The target was an SH3b domain-containing protein from Kurthia.

Target sequence: MKKKLIIGTALTVIVALIAAKRKKQVNQIFYLAKDAPYYDAVKGARQGTLPAVVDGVHQQVVVAQFINEKWVCLTDGRYMKLSYLQVNIDGVSELMAKEDVVIFEEPYQTSKKIGTLSFGSRVEVVEDGGEWTKIHWHNTWRCIEGYVMTAYMKY

Starting nanobody (VHH) sequence, numbered sequentially along the chain: QVQLQESGGGSVQAGGSLRLSCVASGSVSRIILTDWYRQAPGKQRELVAGIFKPGDIFYGDFVKGRFTISRDNAKNTVYLQMDSLKPEDTAVYYCAALVPLEGGDFVEYWGHGTQVTVSS

Computed backbone of the complex, before any changes:
């Protein structure tokens, strides 16, 4: 339970930050794209570096929250720059949205809508399909897996 | 913000027809998908039909060619033409509009619904 009550506009800012952090909670696994520095806070003190490969094994971290366009918080409480993370090791293909696109939970239009892509957004392809493409969609703040109509995308 | 107003509901005999209208106002250019849903008493709401901004159309499986969704962009109106109506089509019909938000989120705006009653 957080007991820090701050007066006036500062309280409003703190409440908004807590709500944003809670709203963006994820537990998603990423590979390290390269040896990755970690920190005690966003733009904080560097605490060390995680190697991307140890004894031939690609290393992973679990992201608890996307903080902003450059920073994530790991489930172990460490902070890291998003640019050091990747979803896959090999075979990453991308598509770009040529329309504003709805992301669906299942590969049919009557399934649950789980997000949107703006025109020009890029996504990683998990599984090519005829009418539907399974994608890993991520931006600075979130990462999600879902289906988009292939007709609204281009390479 | 988007406001939706449904109209065209009413009572008809089985085999009859109705045309529902959904008029959108406000930030209508931001809508990327307009759907019709229905909900009968004691049942879950189910998707009837939808039309995407580029014009692609889809239907729920139960429709079986009996309903047709269409759009008039000049009037900001989406229609549901309902033919060969059956008593099981009795429900409140809702229009919903999906508007994208920043960060990949979205909001759905809903109308108040219009009652359709089909007598045997």

All structures and binding changes were predicted by computation, and none was checked by measurement.

## Candidate 1: D56Y/E108R

Binder D56, in CDR2, lay against target M149 and Y152 and hydrogen-bonded to the tyrosine, while E108 in CDR3 only grazed target K113. The candidate was predicted to bind far worse than the starting design, which remained the parent sequence. No reliable binding pose emerged. A bulky tyrosine may not have fitted at 56, or arginine may have repelled K113.

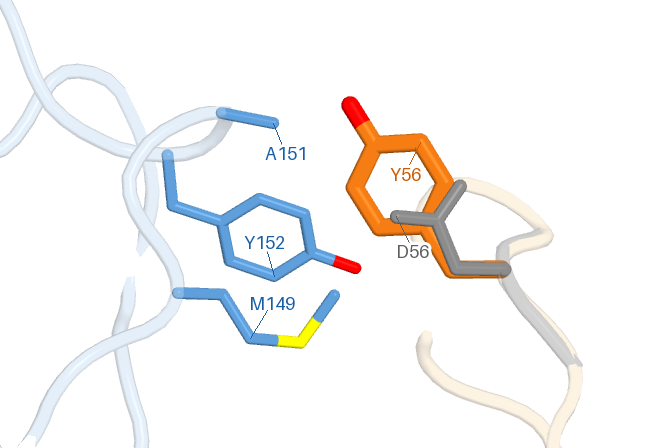
D56Y overlaid on the parent pose near target M149, A151 and Y152, with the old side chain gray, the new one orange and target residues blue. Throughout, dashed lines are the polar contacts of just the one model drawn; a bond that most other predictions lack is treated as absent in the text.

## Candidate 2: P54F/F58S

In the binder's CDR2, P54 rested on target E99 and Y152, and F58 on target Q109 and T110. The result was a large predicted loss, and the nanobody could not be placed with confidence. Removing proline may have loosened the loop, and serine offered little to replace an aromatic ring, but the two effects could not be separated.

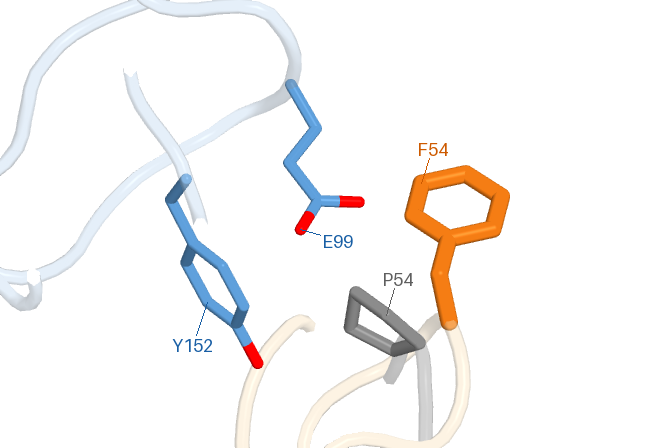
P54F with target E99 and Y152.

## Candidate 3: F52W/D56L

Binder F52, in CDR2, sat among target V102, F104, Q109, M149 and Y152, sharing M149 and Y152 with binder D56. The substitutions were predicted to impair binding severely. Without a dependable pose, the cause remained uncertain: tryptophan may have been too large for the site, and leucine could not supply aspartate's side-chain hydrogen bond.

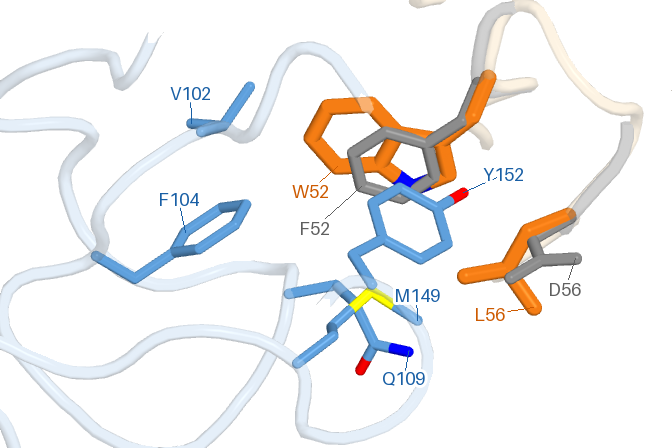
F52W/D56L overlaid on the parent pose, with target V102, F104, Q109, M149 and Y152.

## Candidate 4: I57T/E102M

Neither I57 in the binder's CDR2 nor E102 in its CDR3 touched the target consistently. The predicted effect was positive, and both substitutions entered the parent sequence. The new threonine and methionine made no lasting contact either, so the contacts did not explain the gain.

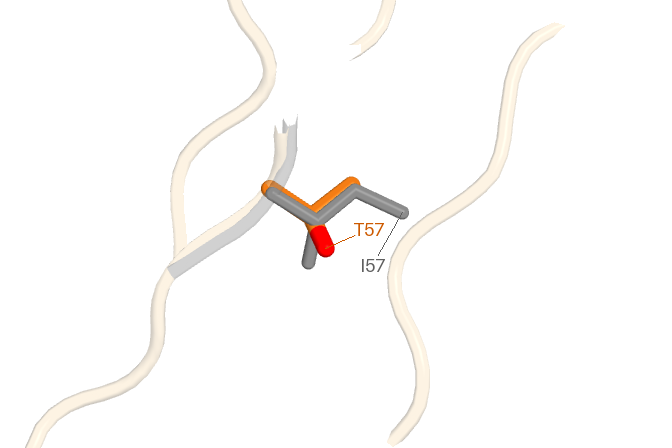
I57T, with no target residue near enough to draw.

## Candidate 5: I32L/D56E

Binder I32, in CDR1, leaned on target D100 and V102, while binder D56 touched and hydrogen-bonded to target Y152. This candidate was predicted to bind worse than the new parent sequence.

L32 additionally reached target V101, but E56 lay against target M149 without the bond to Y152. Elsewhere, binder L98 lost contact with target V102. Glutamate has the same charge as aspartate but is one carbon longer, which may have misplaced the hydrogen-bonding group. Leucine's different branching could also have contributed.

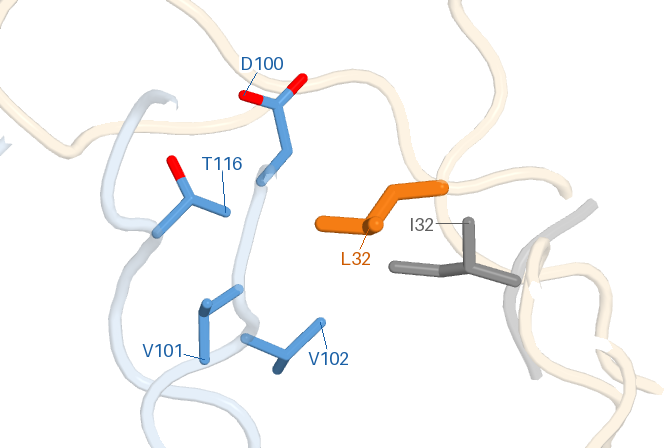
I32L with target D100, V101, V102 and T116.

## Candidate 6: L101G/V107T

Both positions lay in the binder's CDR3, where L101 brushed target T116 and V107 had no consistent partner. The pair was predicted to improve binding and was carried forward. G101 still only skimmed T116, and T107 gained no stable contact. Glycine's flexibility or a less hydrophobic loop surface may have helped, though the contacts themselves offered no explanation.

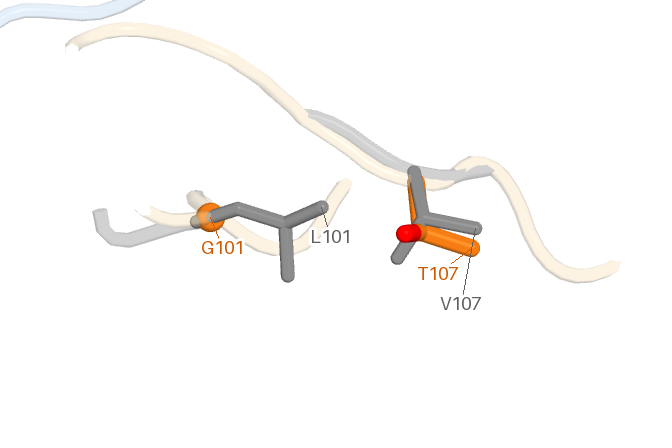
L101G/V107T, with the earlier binder overlaid on the new pose and no target residue near enough to draw.

## Candidate 7: D35E/D56E

Binder D35, in CDR1, formed a salt bridge with target K113, and binder D56 held its hydrogen bond to target Y152. Lengthening both acids left predicted binding about the same, and the parent sequence was retained.

E35 preserved the salt bridge. E56 again exchanged Y152 for target M149, and it also came near the like charge of target E131. The substitutions may each have mattered little, or a benefit at 35 may have offset a cost at 56.

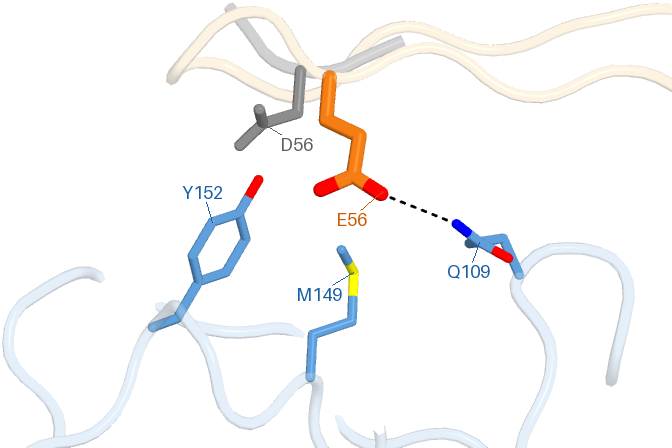
D56E with target Q109, M149 and Y152.

## Candidate 8: F52Y/D105F

Binder F52 contacted target V102, F104, Q109, M149 and Y152. In CDR3, D105 formed a salt bridge with target R142 and a backbone hydrogen bond to target T116. The predicted effect was strongly negative.

Y52 kept its neighbors except Q109, and binder F58 lost target T110. F105 retained the backbone bond and lay against target W141 and R142, but could not pair with the arginine's charge. The missing salt bridge was a plausible cause, as was a disturbance of CDR2 by the added hydroxyl.

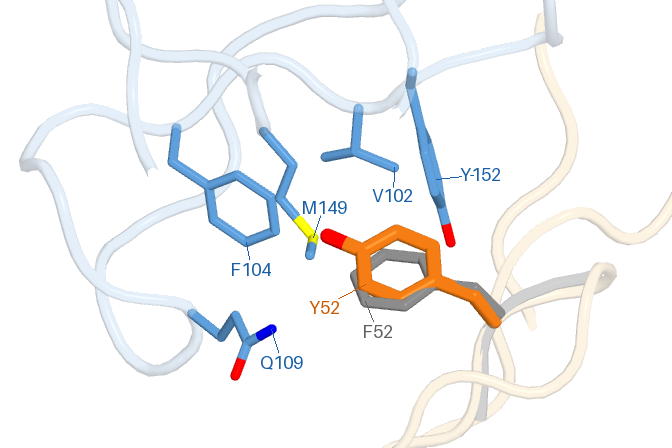
F52Y with target V102, F104, Q109, M149 and Y152.

## Candidate 9: I32S/F58Y

In the parent sequence, I32 met target D100 and V102, and F58 covered target Q109 and T110. A large predicted loss followed. S32 kept only a faint contact with D100, and Y58 touched Q109 but no longer T110. Both sites gave up packing, which probably mattered: serine was small and polar, and tyrosine's hydroxyl may have shifted the ring.

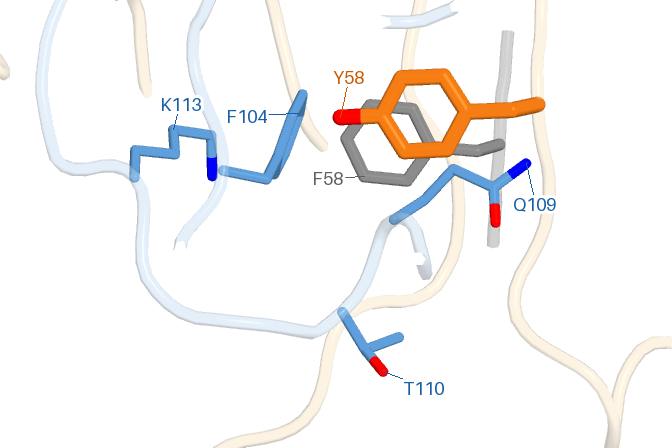
F58Y with target F104, Q109, T110 and K113.

## Candidate 10: F52M/F58W

The binder's CDR2 phenylalanines shared target Q109, with F52 also touching target V102, F104, M149 and Y152, and F58 reaching target T110. Replacing both was predicted to impair binding greatly. M52 retained only Y152, and W58 only Q109. Flexible methionine apparently could not fill the largely hydrophobic patch as a flat ring had, and the larger ring at 58 did not compensate.

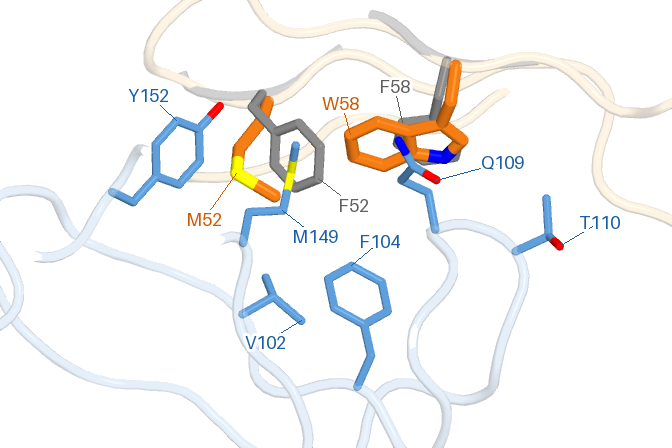
F52M/F58W with target V102, F104, Q109, T110, M149 and Y152.

## Candidate 11: I32V/D105T

Binder I32 spanned target D100 and V102, while binder D105 engaged target R142 through its charge and target T116 through its backbone. The candidate was predicted to bind much worse. The shorter V32 no longer reached V102. T105 kept the backbone bond and still touched R142, but without a salt bridge. As in candidate 8, this suggested that the charge mattered, although the second substitution again prevented a firm assignment.

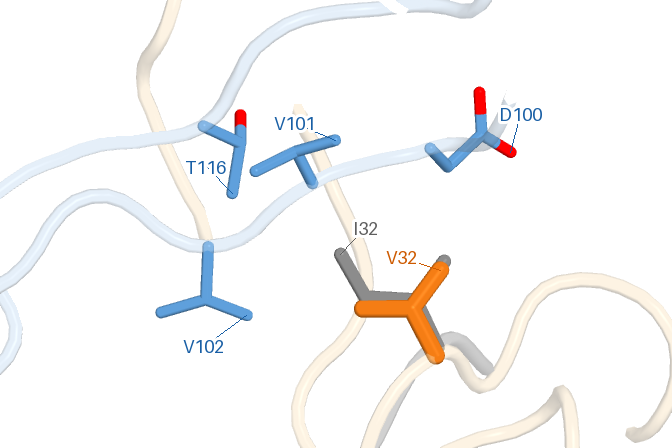
I32V with target D100, V101, V102 and T116.

## Candidate 12: I32L/G101N

Binder I32 lay on target D100 and V102, and binder G101 lightly touched target T116. The outcome was a predicted loss. L32 kept those partners and added T116, while N101 remained as marginal as glycine had been. Leucine had now widened the contacts in two unfavorable candidates, hinting that isoleucine's shape mattered more than reach. Asparagine may also have restricted the CDR3 backbone.

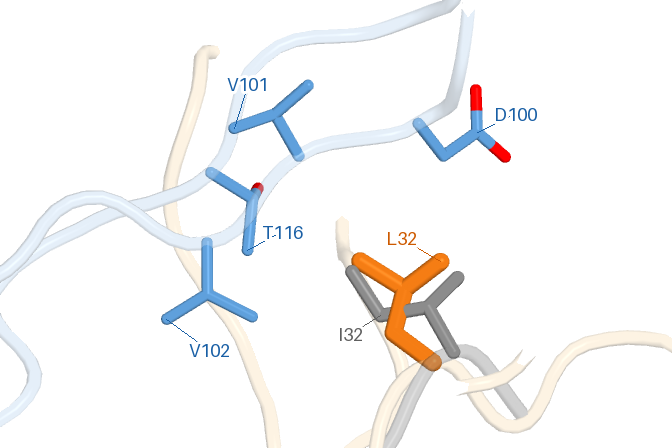
I32L with target D100, V101, V102 and T116.

## Candidate 13: Y59F/E108P

Binder Y59, in CDR2, scarcely met target T110, whereas binder E108 formed a salt bridge with target K113 in this parent sequence. The predicted effect was sharply negative, and no trustworthy pose was obtained. Proline removed a charge and may have distorted the base of CDR3, though a role for the lost hydroxyl at 59 could not be excluded.

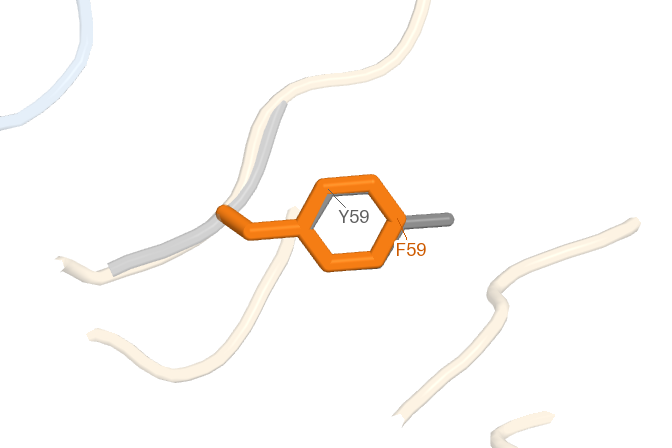
Y59F overlaid on the parent pose, with no target residue near enough to draw.

## Candidate 14: F58L/Y59F

Binder F58 rested across target Q109 and T110, with its neighbor Y59 just brushing T110. This pair was predicted to bind far worse. L58 held only Q109, and although F59 gained a backbone hydrogen bond to Q109, binder F52 lost its contact with that residue. Like tyrosine and tryptophan before it, leucine at 58 missed T110, suggesting that this target loop suited phenylalanine's particular shape.

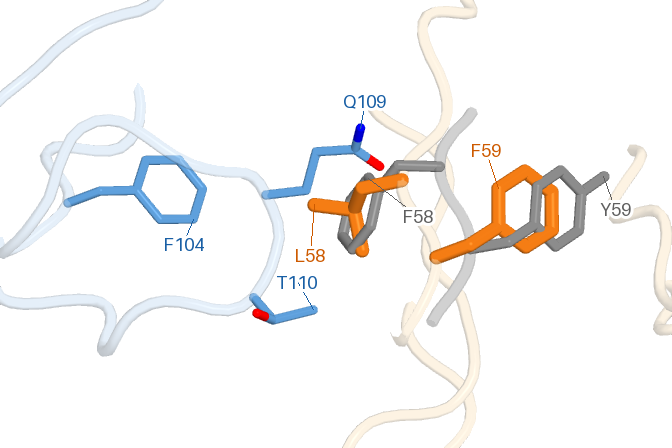
F58L/Y59F with target F104, Q109 and T110.

## Candidate 15: D35E/M102E

Binder D35 was paired with target K113, and binder M102 had no regular contact with the target. The substitutions gave a predicted gain and were both kept, returning position 102 to its original glutamate.

E35 maintained the salt bridge and E102 found no steady partner, so the contacts did not reveal the cause. The longer acid at 35 may have met the lysine at a better angle, which would fit candidate 7 if D56E had cancelled the benefit there. D35E was never tested alone, however.

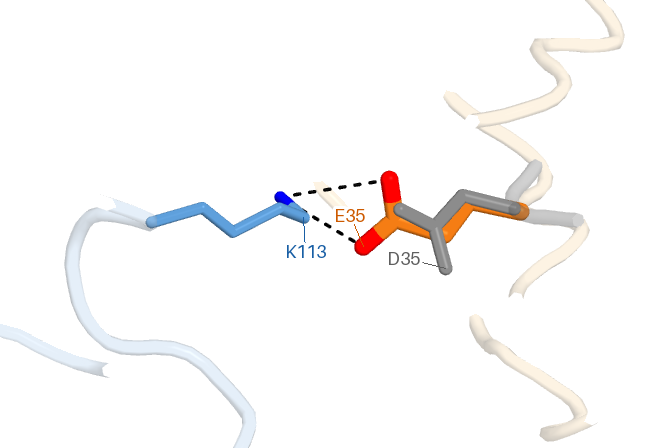
D35E with target K113.

## The resulting design

Candidate 15 was the best design overall. It carried D35E/I57T/L101G/V107T and was predicted to bind far better than the starting nanobody, with a confidently modelled interface.

Final sequence: QVQLQESGGGSVQAGGSLRLSCVASGSVSRIILTEWYRQAPGKQRELVAGIFKPGDTFYGDFVKGRFTISRDNAKNTVYLQMDSLKPEDTAVYYCAALVPGEGGDFTEYWGHGTQVTVSS

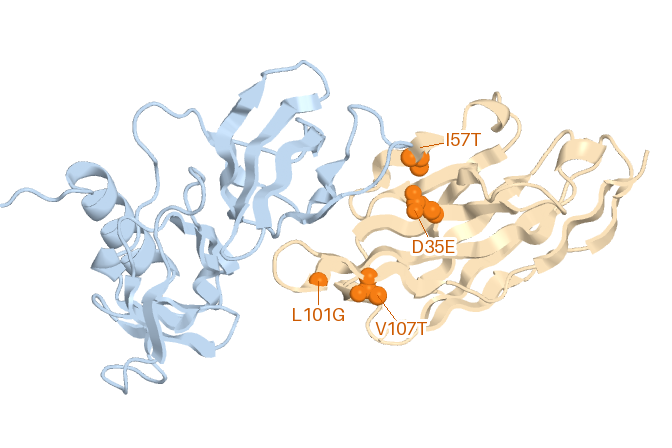
The whole final complex, with the target pale blue, the binder pale orange and side chains that differ from the start as orange spheres.

## What the predictions favored

Because substitutions came in pairs, preferences at single positions were inferences. In the binder's CDR2, the predictions favored phenylalanine at 52 against target F104, Q109, M149 and Y152, and at 58 across target Q109 and T110. Alongside these, they favored proline at 54 and a short aspartate at 56 to hydrogen-bond with Y152. In CDR1, isoleucine at 32 suited target D100 and V102.

The target's positive charges were best met by acids: binder D105 for R142, and an acid at 35, possibly better as glutamate, for K113. Binder L33, Y37, L98 and F106 also surrounded that lysine, while the backbone of binder G103, G104 and D105 hydrogen-bonded to the patch formed by target T116, N139 and R142. Those lysine neighbors and glycines were never varied, so their tolerance remained unknown.

The predictions argued against resizing the CDR2 rings or adding hydroxyls to them, shrinking binder I32, and removing the acids at binder 56, 105 or 108. Every predicted gain came with the central packing residues and charge pairs intact, through changes at peripheral loop positions, once together with a conservative lengthening of the acid facing target K113.